Q: Which surface of the target does the binder cover?

A: A helix bearing a leucine and several basic side chains, the loop leading into it, and a neighbouring strand and loop, on a putative NAD(P)H nitroreductase from Acetobacteraceae. Every structure and binding effect here is predicted by computation, not measured.

Q: The target sequence is: MMNTLDALLSRASASVLQDPAPEGEALRQILETGLRAPDHGHLRPWQFILIRGEARARWAEAVVAATLARDPETPPGLLQKRRTRINGVPLIVALGVRVKAGKIPEVEQLLSAGAAAMNMLNAAHALGFGGIWVTGANAYDPALVTALGLAPEDRLAGFLYLGTPAEPRPTPRRPALDEHLSEWTGVPAPA

The starting minibinder is: DSEENEKLKDEMFDKVLDLDERYPGGDDPKLKELLRLLAAFDKKEYVSDDFIASFYSIVRVIEE

How do they meet?

A: Mainly through the binder's first helix. Its F13, V16 and L17 gather around target L78, while its acidic residues pair with target K81, R82 and R85. Binder E21 and P24 reach the stretch from target V134 to Y140.

Q: Is F13R+D28Q a predicted upgrade?

A: Yes, and it becomes the running best. Binder R13 gives up the phenylalanine's contact with target P75 but still lies against G77, L78 and K81, presumably using its long hydrocarbon stem. Position 28 makes no lasting contact either way, so the contacts don't explain the gain.

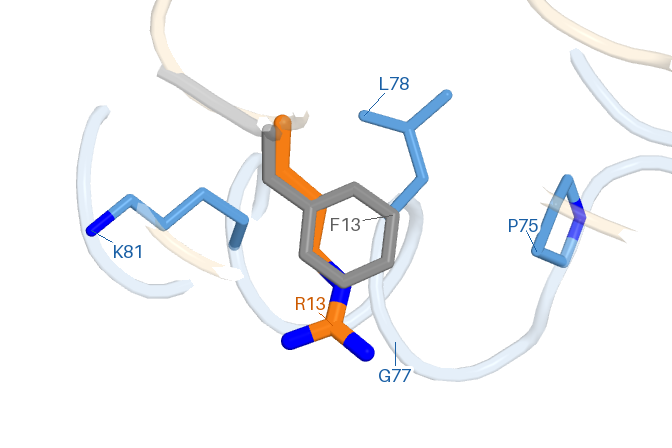
F13R beside target P75, G77, L78 and K81, with the old side chain gray, the new one orange and target residues blue. Only one of the repeated predictions is pictured each time, with dashes for its possible hydrogen bonds; the text counts only contacts that most of the models share.

Q: Say we engineered D10E+E21N into that binder. Gain, loss, or no real change?

A: A predicted loss, with no reliable placement on the target. Binder D10 pairs with target K81, while E21 rests on V134 and hydrogen-bonds to Y161 and the T135 backbone. Asparagine may be too short to reach Y161, though either substitution could be responsible.

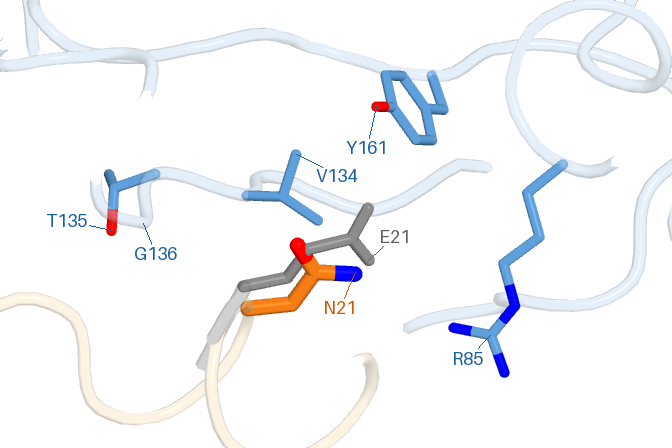
E21N with target V134, T135 and Y161.

Q: Does R13E+D20N+L35F hurt binding?

A: Yes, it is predicted to, and the binding position is again uncertain. D20N removes the charge that pairs with target R82, R13E reverses a charge beside K81, and L35F adds bulk near P75 and L78. Their effects can't be separated.

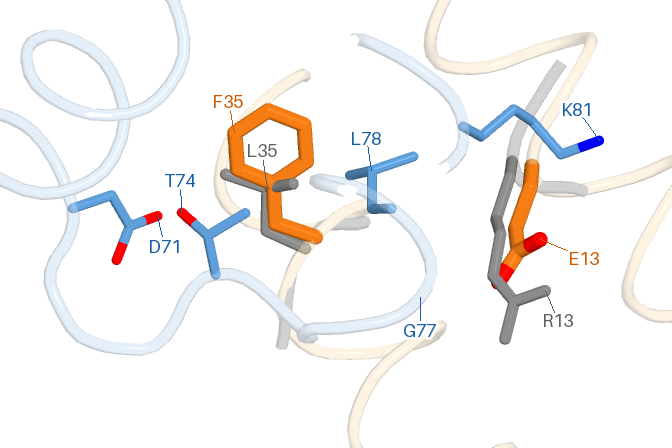
R13E and L35F near target D71, G77, L78 and K81.

Q: How does binding shift, if at all, with L35V+V61E?

A: Sharply upward in the prediction, making this the running best. On the binder's second helix, L35 only grazes target D71, P75 and L78, whereas V35 settles against P75 and L78. The compact valine plausibly fits better, although V61E, which has no stable target contact, may contribute.

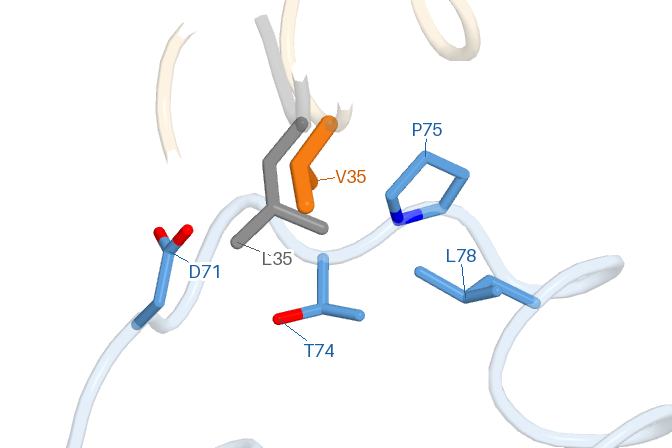
L35V with target D71, P75 and L78.

Q: Would L17M+D18F bind weaker than the running best, or stronger?

A: Weaker, the prediction says. Binder M17 keeps the leucine's contacts with target K81 and R85 but loses L78 and R82. F18 leans on R85 without the aspartate's salt bridge, and binder D14 loses its bonds to R85 too. Both packing and charge pairing appear to suffer.

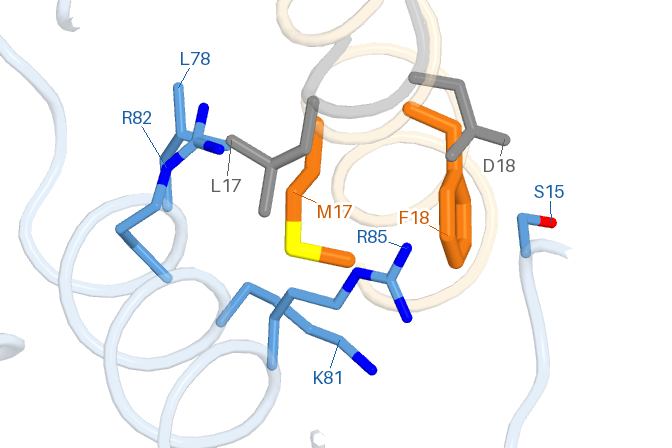
L17M and D18F with target L78, K81, R82 and R85.

Q: Is D18E+L38F an upgrade?

A: No, a large predicted downgrade. Binder E18 keeps the charge but loses the salt bridge to target R85, as does D14. F38 adds target P75 to its L78 contact, yet binder L17 comes away from L78. The larger side chains may unseat the first helix.

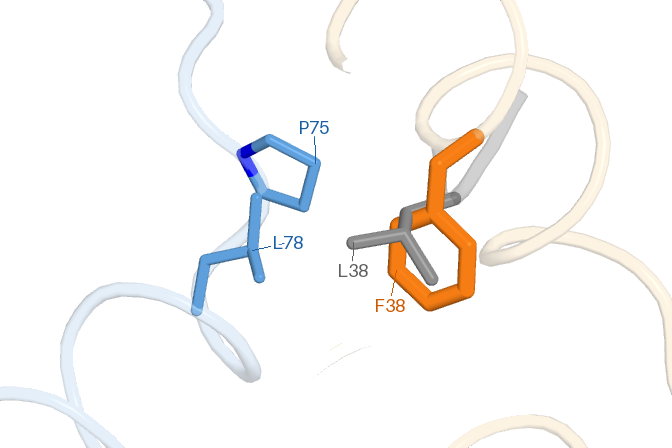
L38F with target P75 and L78.

Q: Say we put in L17E+V35A. Gain or loss?

A: A predicted loss. Binder E17 gains a salt bridge to target R82 but leaves L78, and A35 only brushes P75 and L78. Binder D14 and D18 also stop pairing with R85. The new charge pair apparently can't repay those losses.

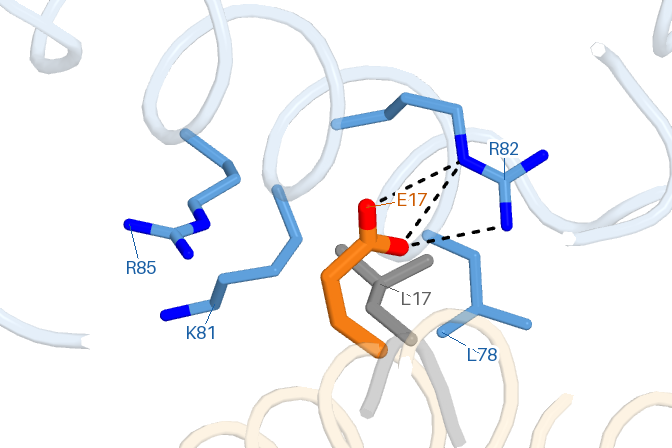
L17E with target L78, K81, R82 and R85.

Q: Does P24G+D27N+Y46S hurt binding?

A: No, it is predicted to help, and becomes the running best. In the binder's loop, P24 rests on target T135 and Y140, while G24 just skims G136. The other positions have no lasting target contact. Glycine might relax the loop, but the contacts leave the gain unexplained.

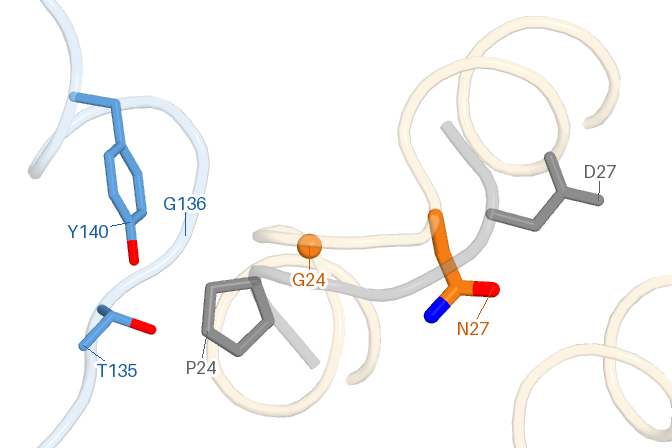
P24G and D27N, with target T135, G136 and Y140.

Q: Which way does binding move with D10R+E21I?

A: Steeply downward, as modelled. Binder R10 replaces a salt bridge to target K81 with a like charge that hardly meets it. I21 keeps V134 and bonds to T135 and G136 through its backbone, but its nonpolar side chain cannot hydrogen-bond to Y161. Either loss could matter.

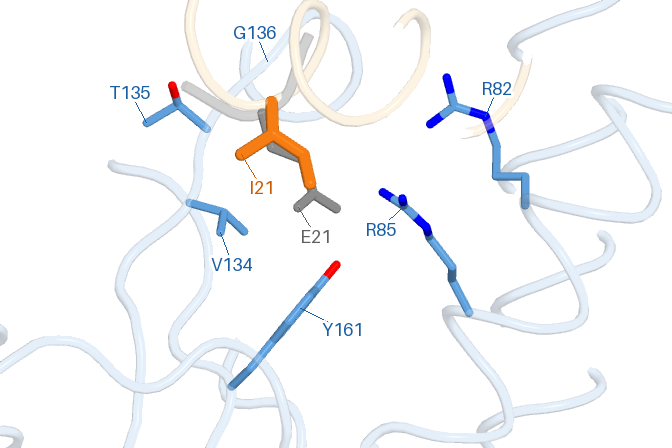
E21I with target V134, T135, G136 and Y161.

Q: Would R13F+Y56F+R60K bind weaker or stronger?

A: Weaker is the prediction. Binder F13 regains target P75, but V16 loses L78, and V35 loses both P75 and L78. The ring may disturb its neighbours' packing. Positions 56 and 60 hold no steady target contact, though indirect effects remain possible.

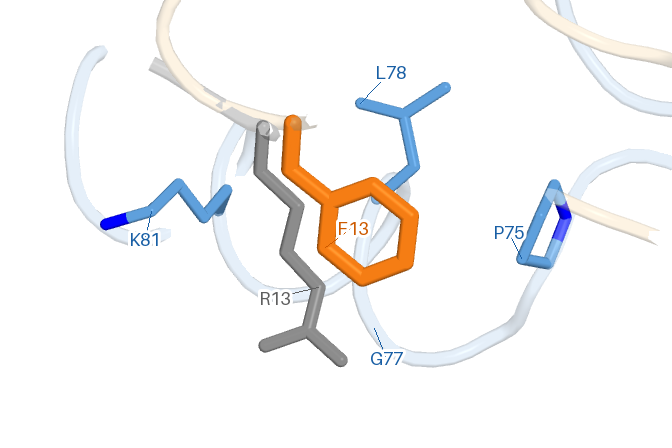
R13F with target P75, G77, L78 and K81.

Q: Is R13F+Q28N an upgrade?

A: No, a major predicted downgrade. Binder F13 touches the same target residues as arginine, while N28 loses a faint contact with target A137. Binder L38 leaves L78 and D20 leaves G136, although other contacts form. These shifts don't clearly account for so large a drop.

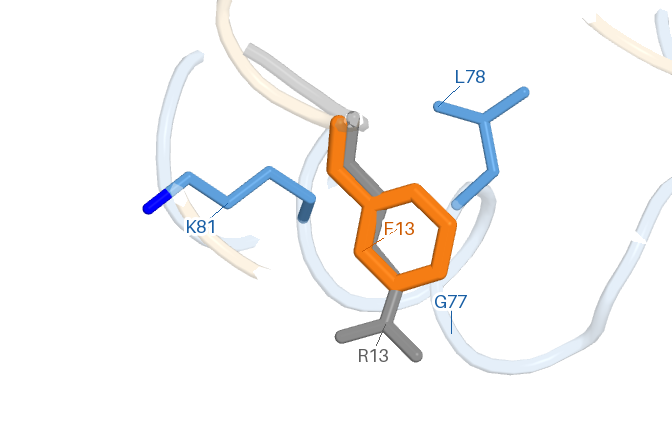
R13F with target G77, L78 and K81.

Q: Suppose we introduce R13P+E21P. Gain or loss?

A: A heavy predicted loss, with no dependable bound arrangement. Both positions lie in the binder's first helix, which proline would probably distort because it lacks a backbone amide hydrogen. The glutamate that bonds to target Y161 also goes.

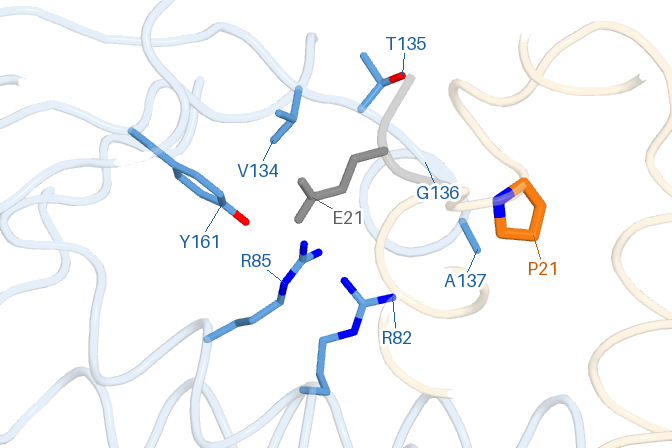
E21P laid onto the earlier design's pose, with target V134, T135 and Y161.

Q: Does D20K+E21Q+K32V hurt binding?

A: Yes, badly in the prediction, and the binder finds no convincing position. Binder D20 pairs with target R82, touches G136 and hydrogen-bonds to the A137 backbone; lysine would likely repel R82. E21Q also neutralizes the partner of Y161, while K32 only brushes target D71 beforehand.

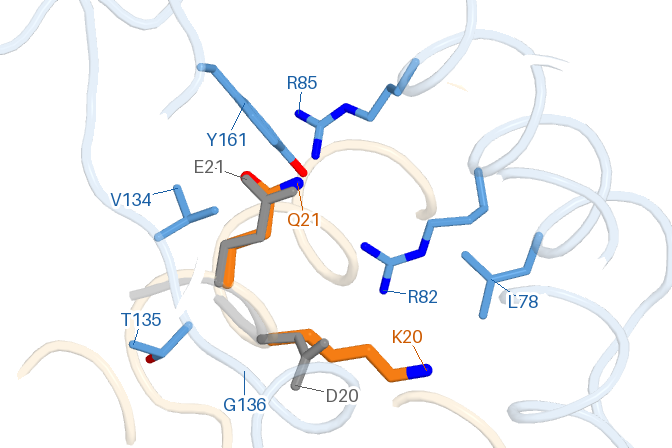
D20K and E21Q laid onto the earlier design's pose, with target R82, G136 and Y161.

Q: How does binding shift with R13F+V35L?

A: Downward, as computed. Binder F13 picks up target P75, but L35 trades P75 and L78 for D71. Binder L38 loses L78 and E21 loses Y161. Binder K32 replaces R36 in pairing with D71, suggesting that the second helix shifts.

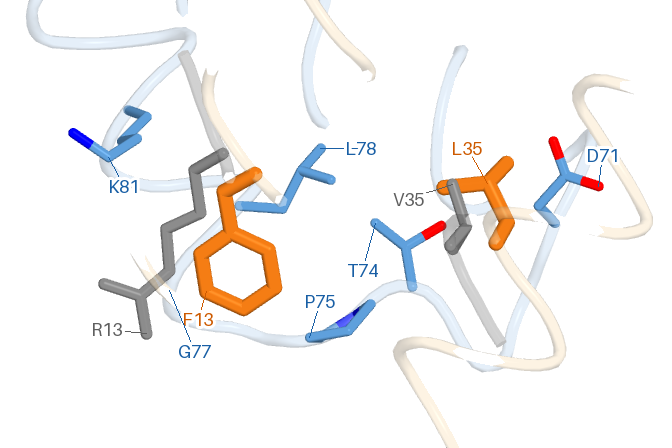
R13F and V35L with target D71, P75, L78 and K81.

Q: Would R13I+V47A bind weaker or stronger?

A: Weaker, by prediction. Binder I13 keeps target G77, L78 and K81, and loop position 47 has no stable target contact. However, binder V16 loses L78, and E21 loses its hydrogen bonds to T135 and Y161. The branched isoleucine may seat the helix differently.

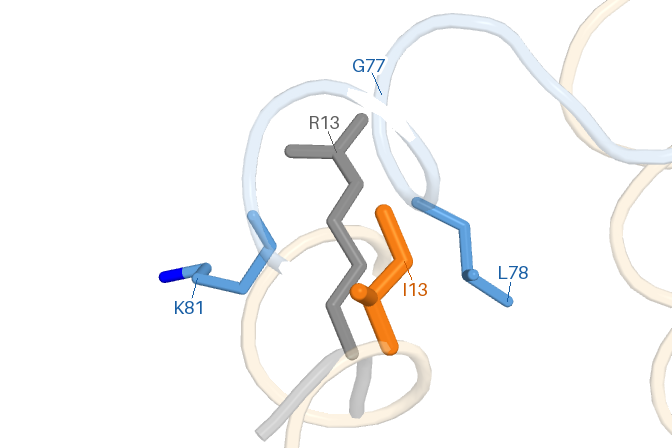
R13I with target G77, L78 and K81.

Q: Is V35I+L38W an upgrade?

A: No, a large predicted downgrade. Binder I35 keeps target P75 and L78, but W38 trades L78 for P75, while binder D20 loses G136 and E21 loses Y161. Extra bulk here may displace the binder, though neither substitution is tested alone.

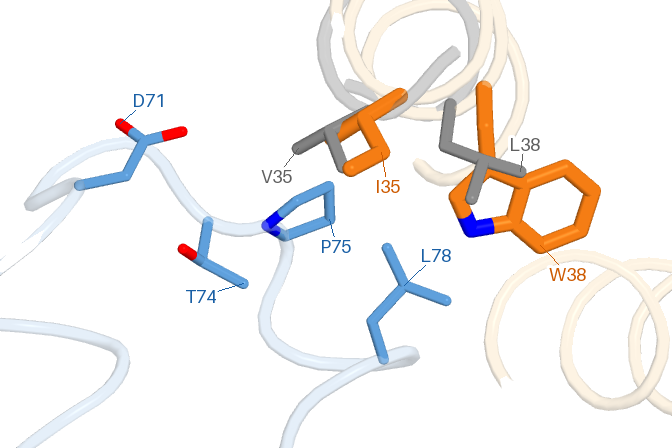
V35I and L38W with target P75 and L78.

Q: Which mutant comes out best overall?

A: The one carrying F13R+P24G+D27N+D28Q+L35V+Y46S+V61E. It is predicted to bind far better than the start, with a confidently modelled interface.

Its sequence is: DSEENEKLKDEMRDKVLDLDERYGGGNQPKLKELVRLLAAFDKKESVSDDFIASFYSIVREIEE

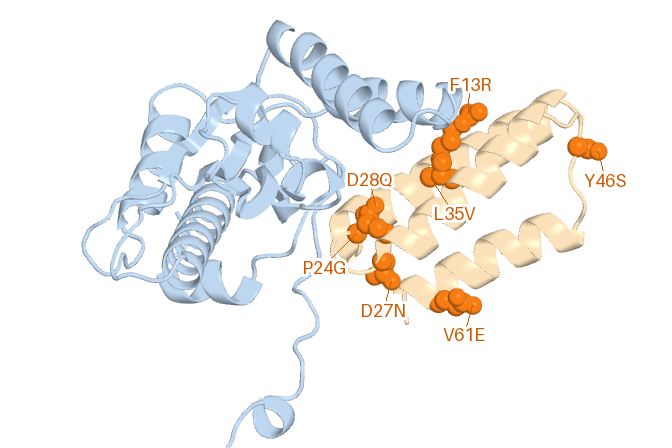
The final complex, with the target pale blue, the binder pale orange and side chains that differ from the start as orange spheres.

Q: What does this target want from a binder?

A: The predictions favor modestly sized hydrophobic side chains around target L78: binder V16, L17, V35 and L38, with V35 also covering P75. At binder position 13 they prefer arginine, lying along target G77, L78 and K81.

They also favor acids facing the basic patch: binder D10 and D14 for target K81, D14 and D18 for R85, and D20 for R82. At the edges, binder E21 bonds to target Y161 and the T135 backbone, and binder R36 pairs with target D71.

Since the substitutions come in groups, individual preferences are inferences. The predictions disfavor aromatic bulk at binder positions 13, 35 and 38, replacing L17 or E21, positive charge at 10 or 20, and proline in the first helix.